User: The target is the HxlR family transcriptional regulator from Mycobacterium sp. 852002-50816_SCH5313054-b.

Target sequence: MALLDLLGRRWAMRVIWELRADELTFRQLQQRCSGVSASALNSRLRELREAGILGRGTDGYRLTEEGRSLLQAYEPLGRWAKRWARRQAGVAV

Starting minibinder: NKFFEILKKKEELKKEIKAFLDENFDKYRKYLEKAFGRPLSDKTVRKIFDFMAGNLASDLLYKSNLSPEEKKALDEIDEIQDKLQ

Structure prediction before any mutation:
């Protein structure tokens, strides 16, 4: 599966984001990816591992060097998302 | 019907995110080319932007205070869009 097509799949980019700081188990990822089914998460993790984006560490899944390169694209989006959330709360006040 | 209400919200948010990515096009191209290990065409970069914007839009909507019906609608939208890619 081409990396481009995988990045378009539901939850693929979210999993990359959640692995930004720590190794996480399947259960921890499922808890952080609110709404994901076990079947969908299992499929995404397999596909991401086969594409070389994540691997298995001692205590869970971890990003590879390639996975961390993709994570760099997300960091400015993280700040954008935080500003967006503040605008929503401000409108509600 | 909640499906169309949520679809409209997602598309509006996706448009905002794509505008941000477009304002930062060269920076994101550099990040993506590093991750892919090769040059990427403008067409390919914009396709990745569409994926990034769609995924982030869904994540942000999931974190908002959606009713169960609204969450179901978002799930249906995401499932359809995933099959269409």
């Amino acid at each position: 599966m081409a990396l481009l097509d995988l990045l378009g799949r539901r939850w693929a980019m979210r999993v990359i984001w959640e692995l930004r700081a720590d190794e996480l188990t399947f259960r921890q990822l499922q808890q952080r990816c609110s709404g994901v089914s076990a079947s969908a998460l299992n499929s995404r993790l397999r596909e991401l591992r086969e594409a070389g984006i994540l691997g298995r560490g001692t205590d869970g899944y971890r990003l590879t060097e390639e996975g961390r390169s993709l994570l760099q694209a997300y960091e400015p989006l993280g700040r954008w998302a935080k500003r967006w959330a503040r605008r929503q709360a401000g409108v509600a006040v | 019907n909640k499906f169309f209400e949520i679809l409209k919200k997602k598309e509006e948010l996706k448009k905002e995110i794509k505008a941000f990515l477009d304002e930062n096009f060269d920076k994101y191209r550099k990040y993506l080319e590093k991750a892919f290990g090769r040059p990427l065409s403008d067409k390919t970069v914009r396709k990745i932007f569409d994926f990034m914007a769609g995924n982030l839009a869904s994540d942000l909507l999931y974190k908002s205070n959606l009713s169960p019906e609204e969450k179901k609608a978002l799930d249906e939208i995401d499932e359809i869009q995933d099959k269409l890619q």

Reply: All structures and binding effects here are computed, not measured.

User: Binder Y28 rests on target A73 and P76 and hydrogen-bonds to the backbone of A73 and L77. What does Y28A do?

Reply: It is predicted to strengthen binding and becomes the running best. A28 only grazes target A73, but binder L32 now packs there. Removing the ring may let the binder's second helix settle more comfortably.

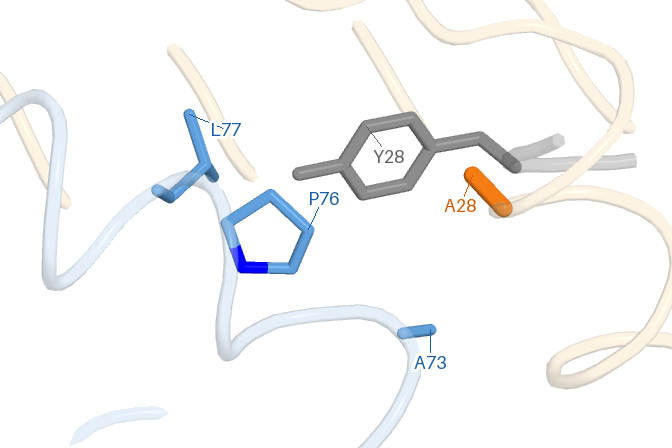
Y28A, with the old side chain gray, the new one orange, and target A73, P76 and L77 blue. In every panel, a dashed line is a polar contact in that particular model; the discussion ignores those that don't recur across predictions.

User: In the binder's third helix, L56 touches target L77, and L60 touches target A81 and W84. How does L56P+L60G fare?

Reply: It comes out far behind in the prediction, with no reliable binding pose. Both swaps remove hydrophobic surface and tend to destabilize helices, so either could be responsible.

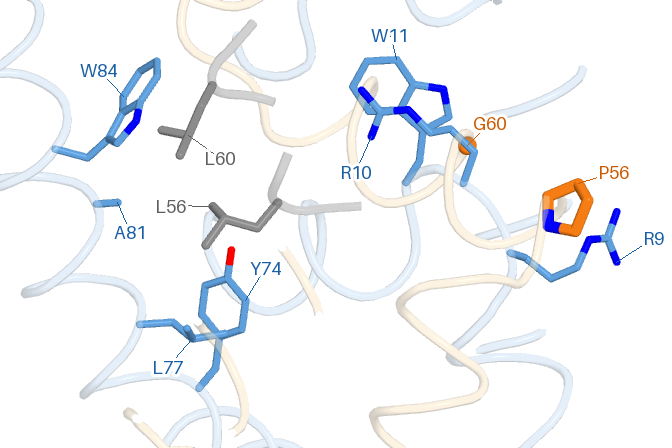
L56P+L60G overlaid on the earlier pose, near target L77, A81 and W84.

User: What about Y31E, replacing a second-helix ring that lies against target Q72 and A73?

Reply: Predicted binding is reduced. E31 keeps target A73 but loses Q72. The lost packing may outweigh a new hydrogen bond from binder Q85 to the backbone of target G8.

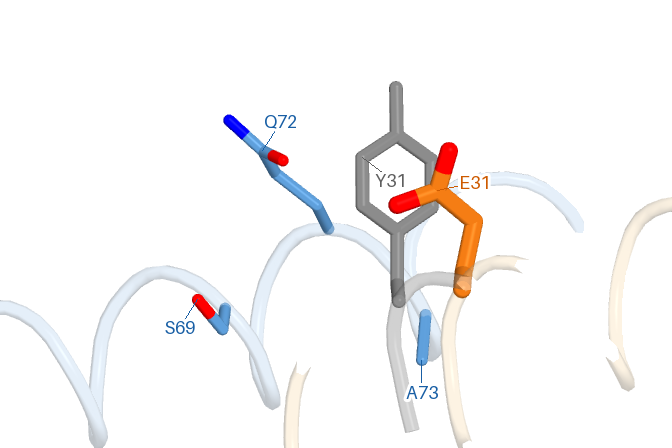
Y31E beside target S69, Q72 and A73.

User: In the third helix, binder T44 brushes target L4, while F51 covers target L4, L7 and G8. What happens with T44N+F51W?

Reply: This design is predicted to weaken binding greatly. N44 remains marginal, and W51 trades target L7 for D5. The larger ring may fit poorly, though the two swaps are not separated.

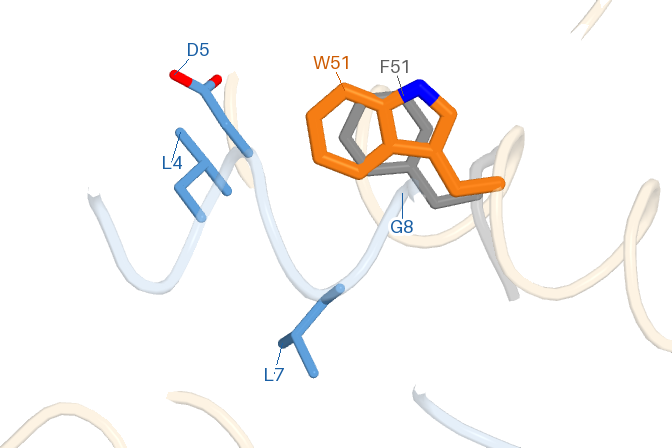
F51W among target L4, D5, L7 and G8.

User: And Y31R+F51E, replacing the rings on target Q72 and A73 and on L4, L7 and G8?

Reply: Predicted binding is sharply reduced. The binder shifts, with R31 on target A73 and P76, and E51 scarcely reaching target M13 and R14. Binder I48 also loses target L4. A charge may be unwelcome on that leucine patch, but R31 could contribute too.

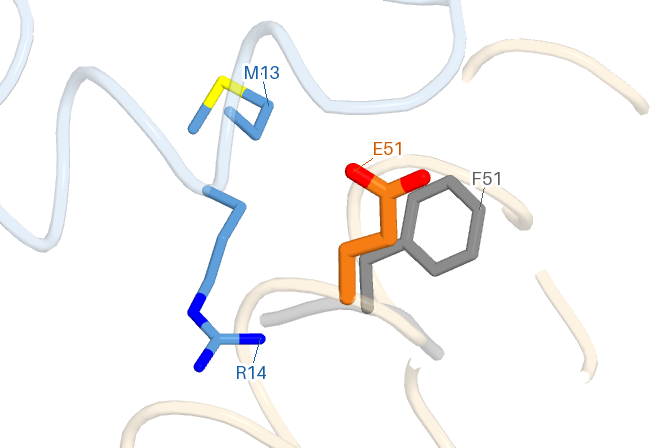
F51E near target M13 and R14, with the old binder overlaid on the new pose.

User: What does L60D do at the contact with target A81 and W84?

Reply: It falls far behind in the prediction and cannot be placed with confidence. Aspartate is shorter than leucine and costly to remove from water, which probably makes it a poor match for this nonpolar surface.

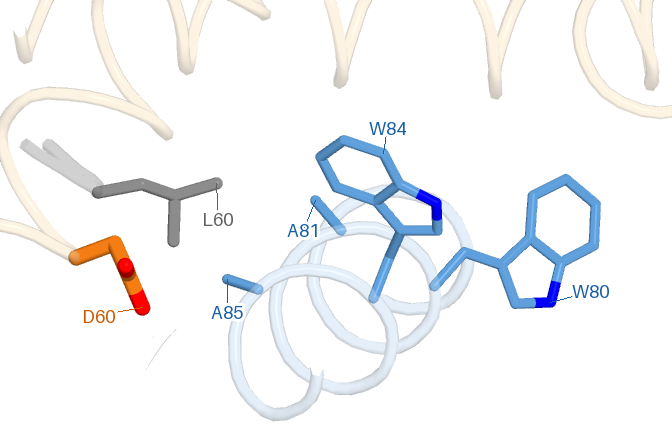
L60D near target W80, A81 and W84.

User: Binder A28 grazes target A73, and Y31 lies on target Q72 and A73. How about A28H+Y31E?

Reply: Predicted binding is improved, making this the running best. H28 packs against target P76, and E31 against A73. Binder N55 gains a hydrogen bond to the backbone of target G8, and binder Y62 reaches target S34 and G35, although some packing elsewhere is lost. Since Y31E alone comes out behind, histidine appears to supply the gain, at least alongside E31.

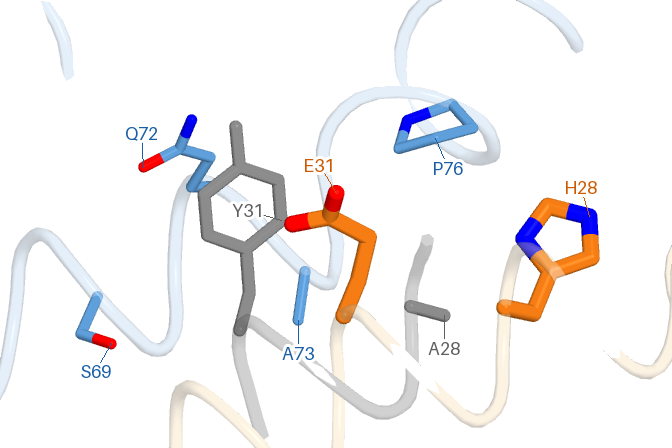
A28H+Y31E beside target Q72, A73 and P76.

User: Binder L13, in the first helix, touches target W84. D82, in the fourth, forms a salt bridge with target R9 and a hydrogen bond to the R10 backbone. What does L13I+D82K do?

Reply: It is predicted to weaken binding severely, leaving no dependable pose. Lysine beside two arginines plausibly turns attraction into repulsion, but the isoleucine may also matter.

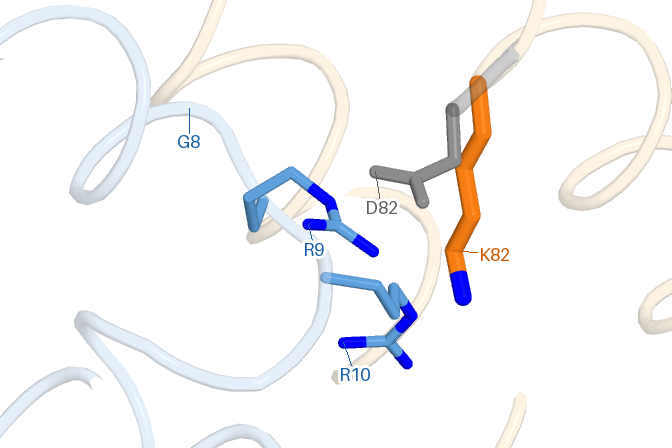
D82K overlaid on the earlier pose, near target G8, R9 and R10.

User: Binder F51 now touches target L4 and G8. What about F51S?

Reply: Predicted binding is essentially unchanged, so the running best stays. S51 keeps only target G8, while binder T44 picks up target L4 and binder N55 hydrogen-bonds to the backbone of target R9. These contacts may compensate for the missing ring.

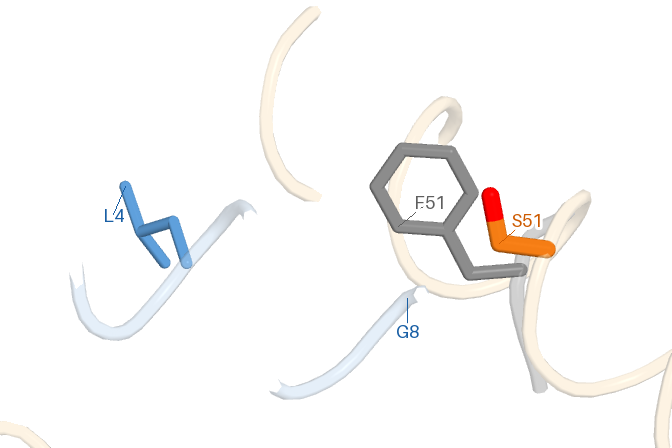
F51S beside target L4 and G8.

User: Binder Y62, in the third helix, lies on the target loop at S34 and G35. How does Y62R fare?

Reply: The prediction puts it far behind. R62 loses the loop contact and sits near target R10, while binder N55 loses its contacts with target G8 and R10. Repulsion between the arginines is a likely contributor.

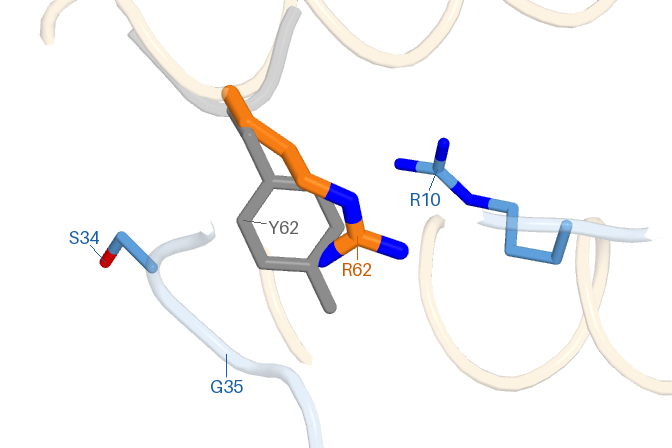
Y62R with target R10, S34 and G35.

User: What happens with I17D, where the first helix meets target W80?

Reply: Predicted binding is greatly reduced, and no trustworthy pose emerges. The tryptophan's broad ring probably needs a hydrophobic partner here, which a small charged side chain cannot provide.

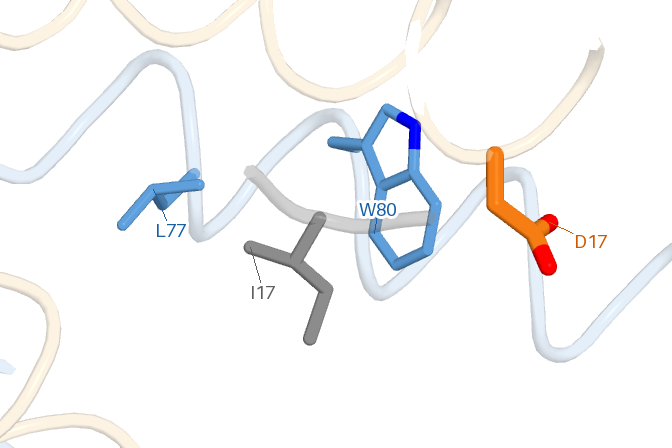
I17D overlaid on the earlier pose, near target L77 and W80.

User: Binder L21 touches target L77, and F51 touches target L4 and G8. What about L21Y+F51Y?

Reply: This design comes out behind in the prediction. Both tyrosines keep those partners, and binder L56 gains target W80, but binder H28 loses target P76. Extra bulk may disturb nearby packing, though neither swap can be singled out.

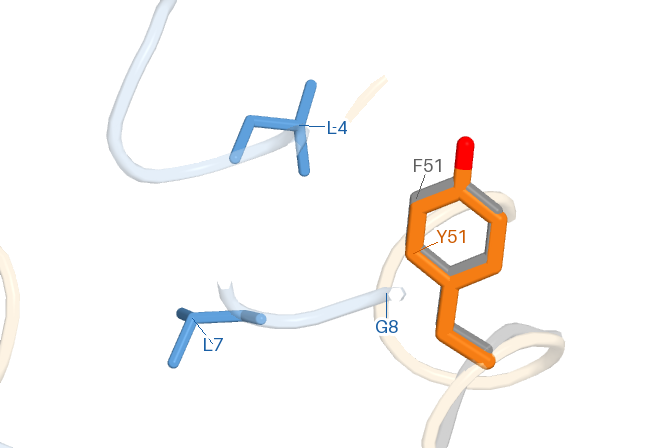
F51Y beside target L4, L7 and G8.

User: Binder I48, in the third helix, packs against target L4. What does I48A do?

Reply: It comes out ahead in the prediction and joins the running best. A48 only skims target L4 and L7, but binder F51 regains L7, and binder N55 hydrogen-bonds to that residue's backbone. A smaller side chain may let its neighbors approach more closely.

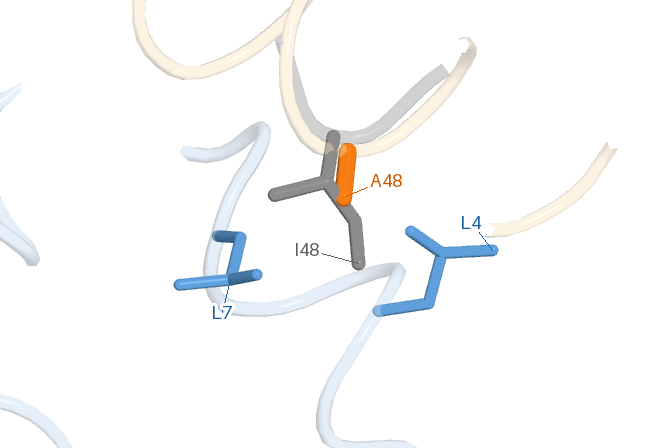
I48A beside target L4 and L7.

User: And N65K, at a binder loop position with no consistent target contact?

Reply: Predicted binding stays about the same, and the swap is not kept. K65 finds no lasting partner either, which probably explains why it matters so little.

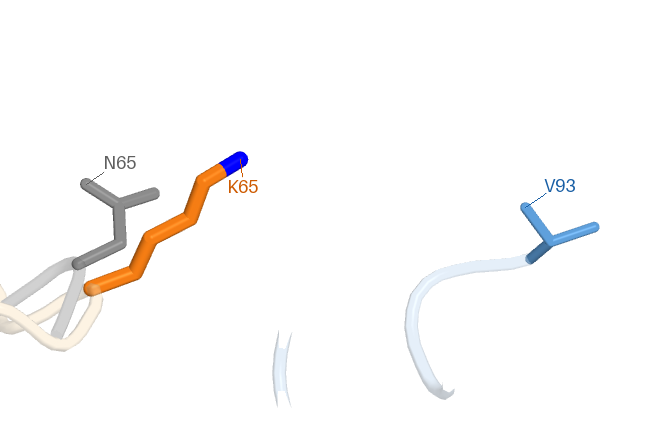
N65K with target V93.

User: Binder F20 touches target P76, L77 and W80, while L60 touches target A81 and W84. How does F20L+L60F fare?

Reply: It is predicted to weaken binding greatly. L20 loses target L77, while F60 adds target W80. Binder M52 and L56 also lose target L77 and A81, respectively. Redistributing bulk may spoil the fit even when both side chains stay hydrophobic, though either swap could dominate.

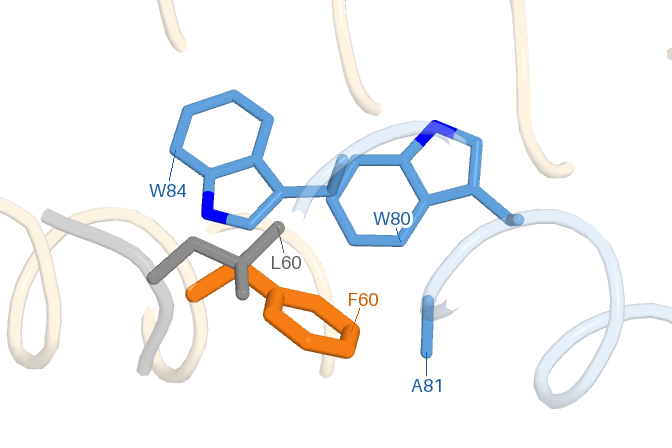
L60F among target W80, A81 and W84.

User: Binder F36, in the second helix, sits on target L3, L4 and L7. What about F36G?

Reply: Predicted binding drops steeply, and the pose becomes uncertain. Glycine probably leaves the leucine cluster uncovered and may also loosen the helix.

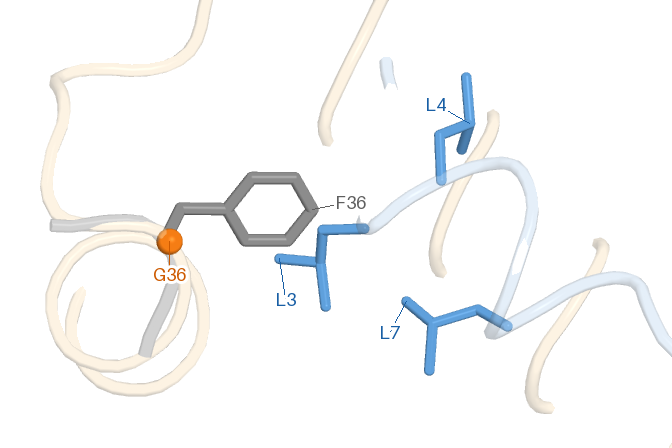
F36G near target L3, L4 and L7.

User: Binder E16, in the first helix, leans on target W80. What does E16Y do?

Reply: It leaves predicted binding about unchanged, so E16 stays. Y16 touches both target W80 and W84, and the contacts do not explain why that brings no gain.

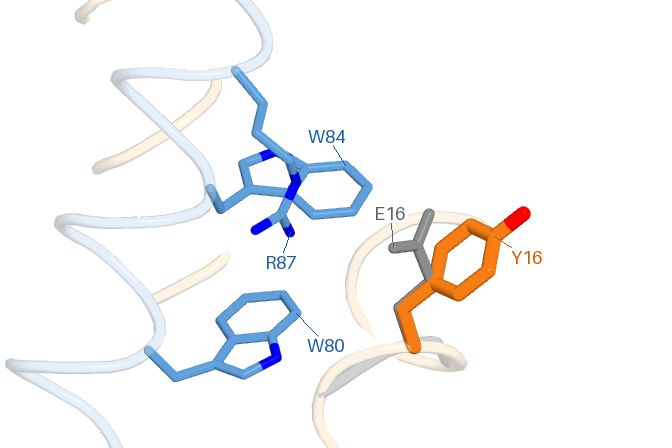
E16Y beside target W80, W84 and R87.

User: Which design is best overall?

Reply: The one carrying Y28H+Y31E+I48A relative to the start, with predicted binding greatly improved.

Its sequence: NKFFEILKKKEELKKEIKAFLDENFDKHRKELEKAFGRPLSDKTVRKAFDFMAGNLASDLLYKSNLSPEEKKALDEIDEIQDKLQ

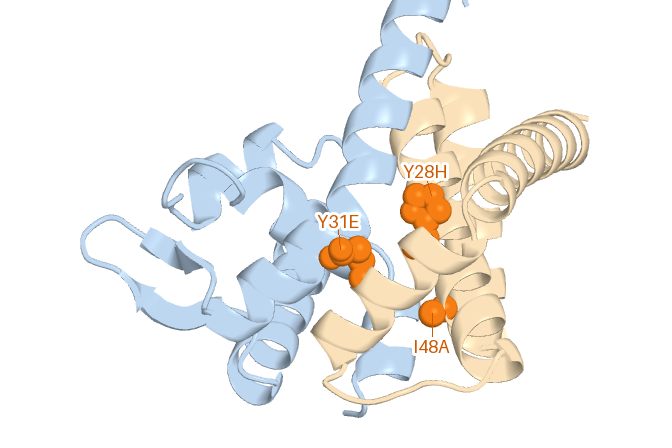
The final complex, with the target pale blue, the binder pale orange and the changed side chains as orange spheres.

User: What does this target want from a binder?

Reply: The predictions favor hydrophobic cover on two patches. Binder L13, I17, F20, L21, L56 and L60 meet the target helix bearing L77, W80, A81 and W84, while binder F36 covers target L3, L4 and L7. Single swaps give the clearest support to keeping aliphatic side chains at binder positions 17 and 60 and a large hydrophobic one at 36.

More bulk is not automatically favored. Alanine beats isoleucine at binder position 48, and alanine or histidine is preferred to tyrosine at 28, with histidine seen only alongside E31. Position 51 accepts phenylalanine or, before I48A, serine. Designs with tryptophan, tyrosine or glutamate there fall behind, though each carries a second swap.

Around target R9, R10 and R14, the favored design keeps acidic binder residues D59, D78 and D82. Nearby, binder N55 hydrogen-bonds to the target backbone, and Y62 rests its ring on target S34 and G35. The predictions argue against adding positive charge near those arginines, placing charge on the hydrophobic patches, or putting glycine or proline in the contacting helices.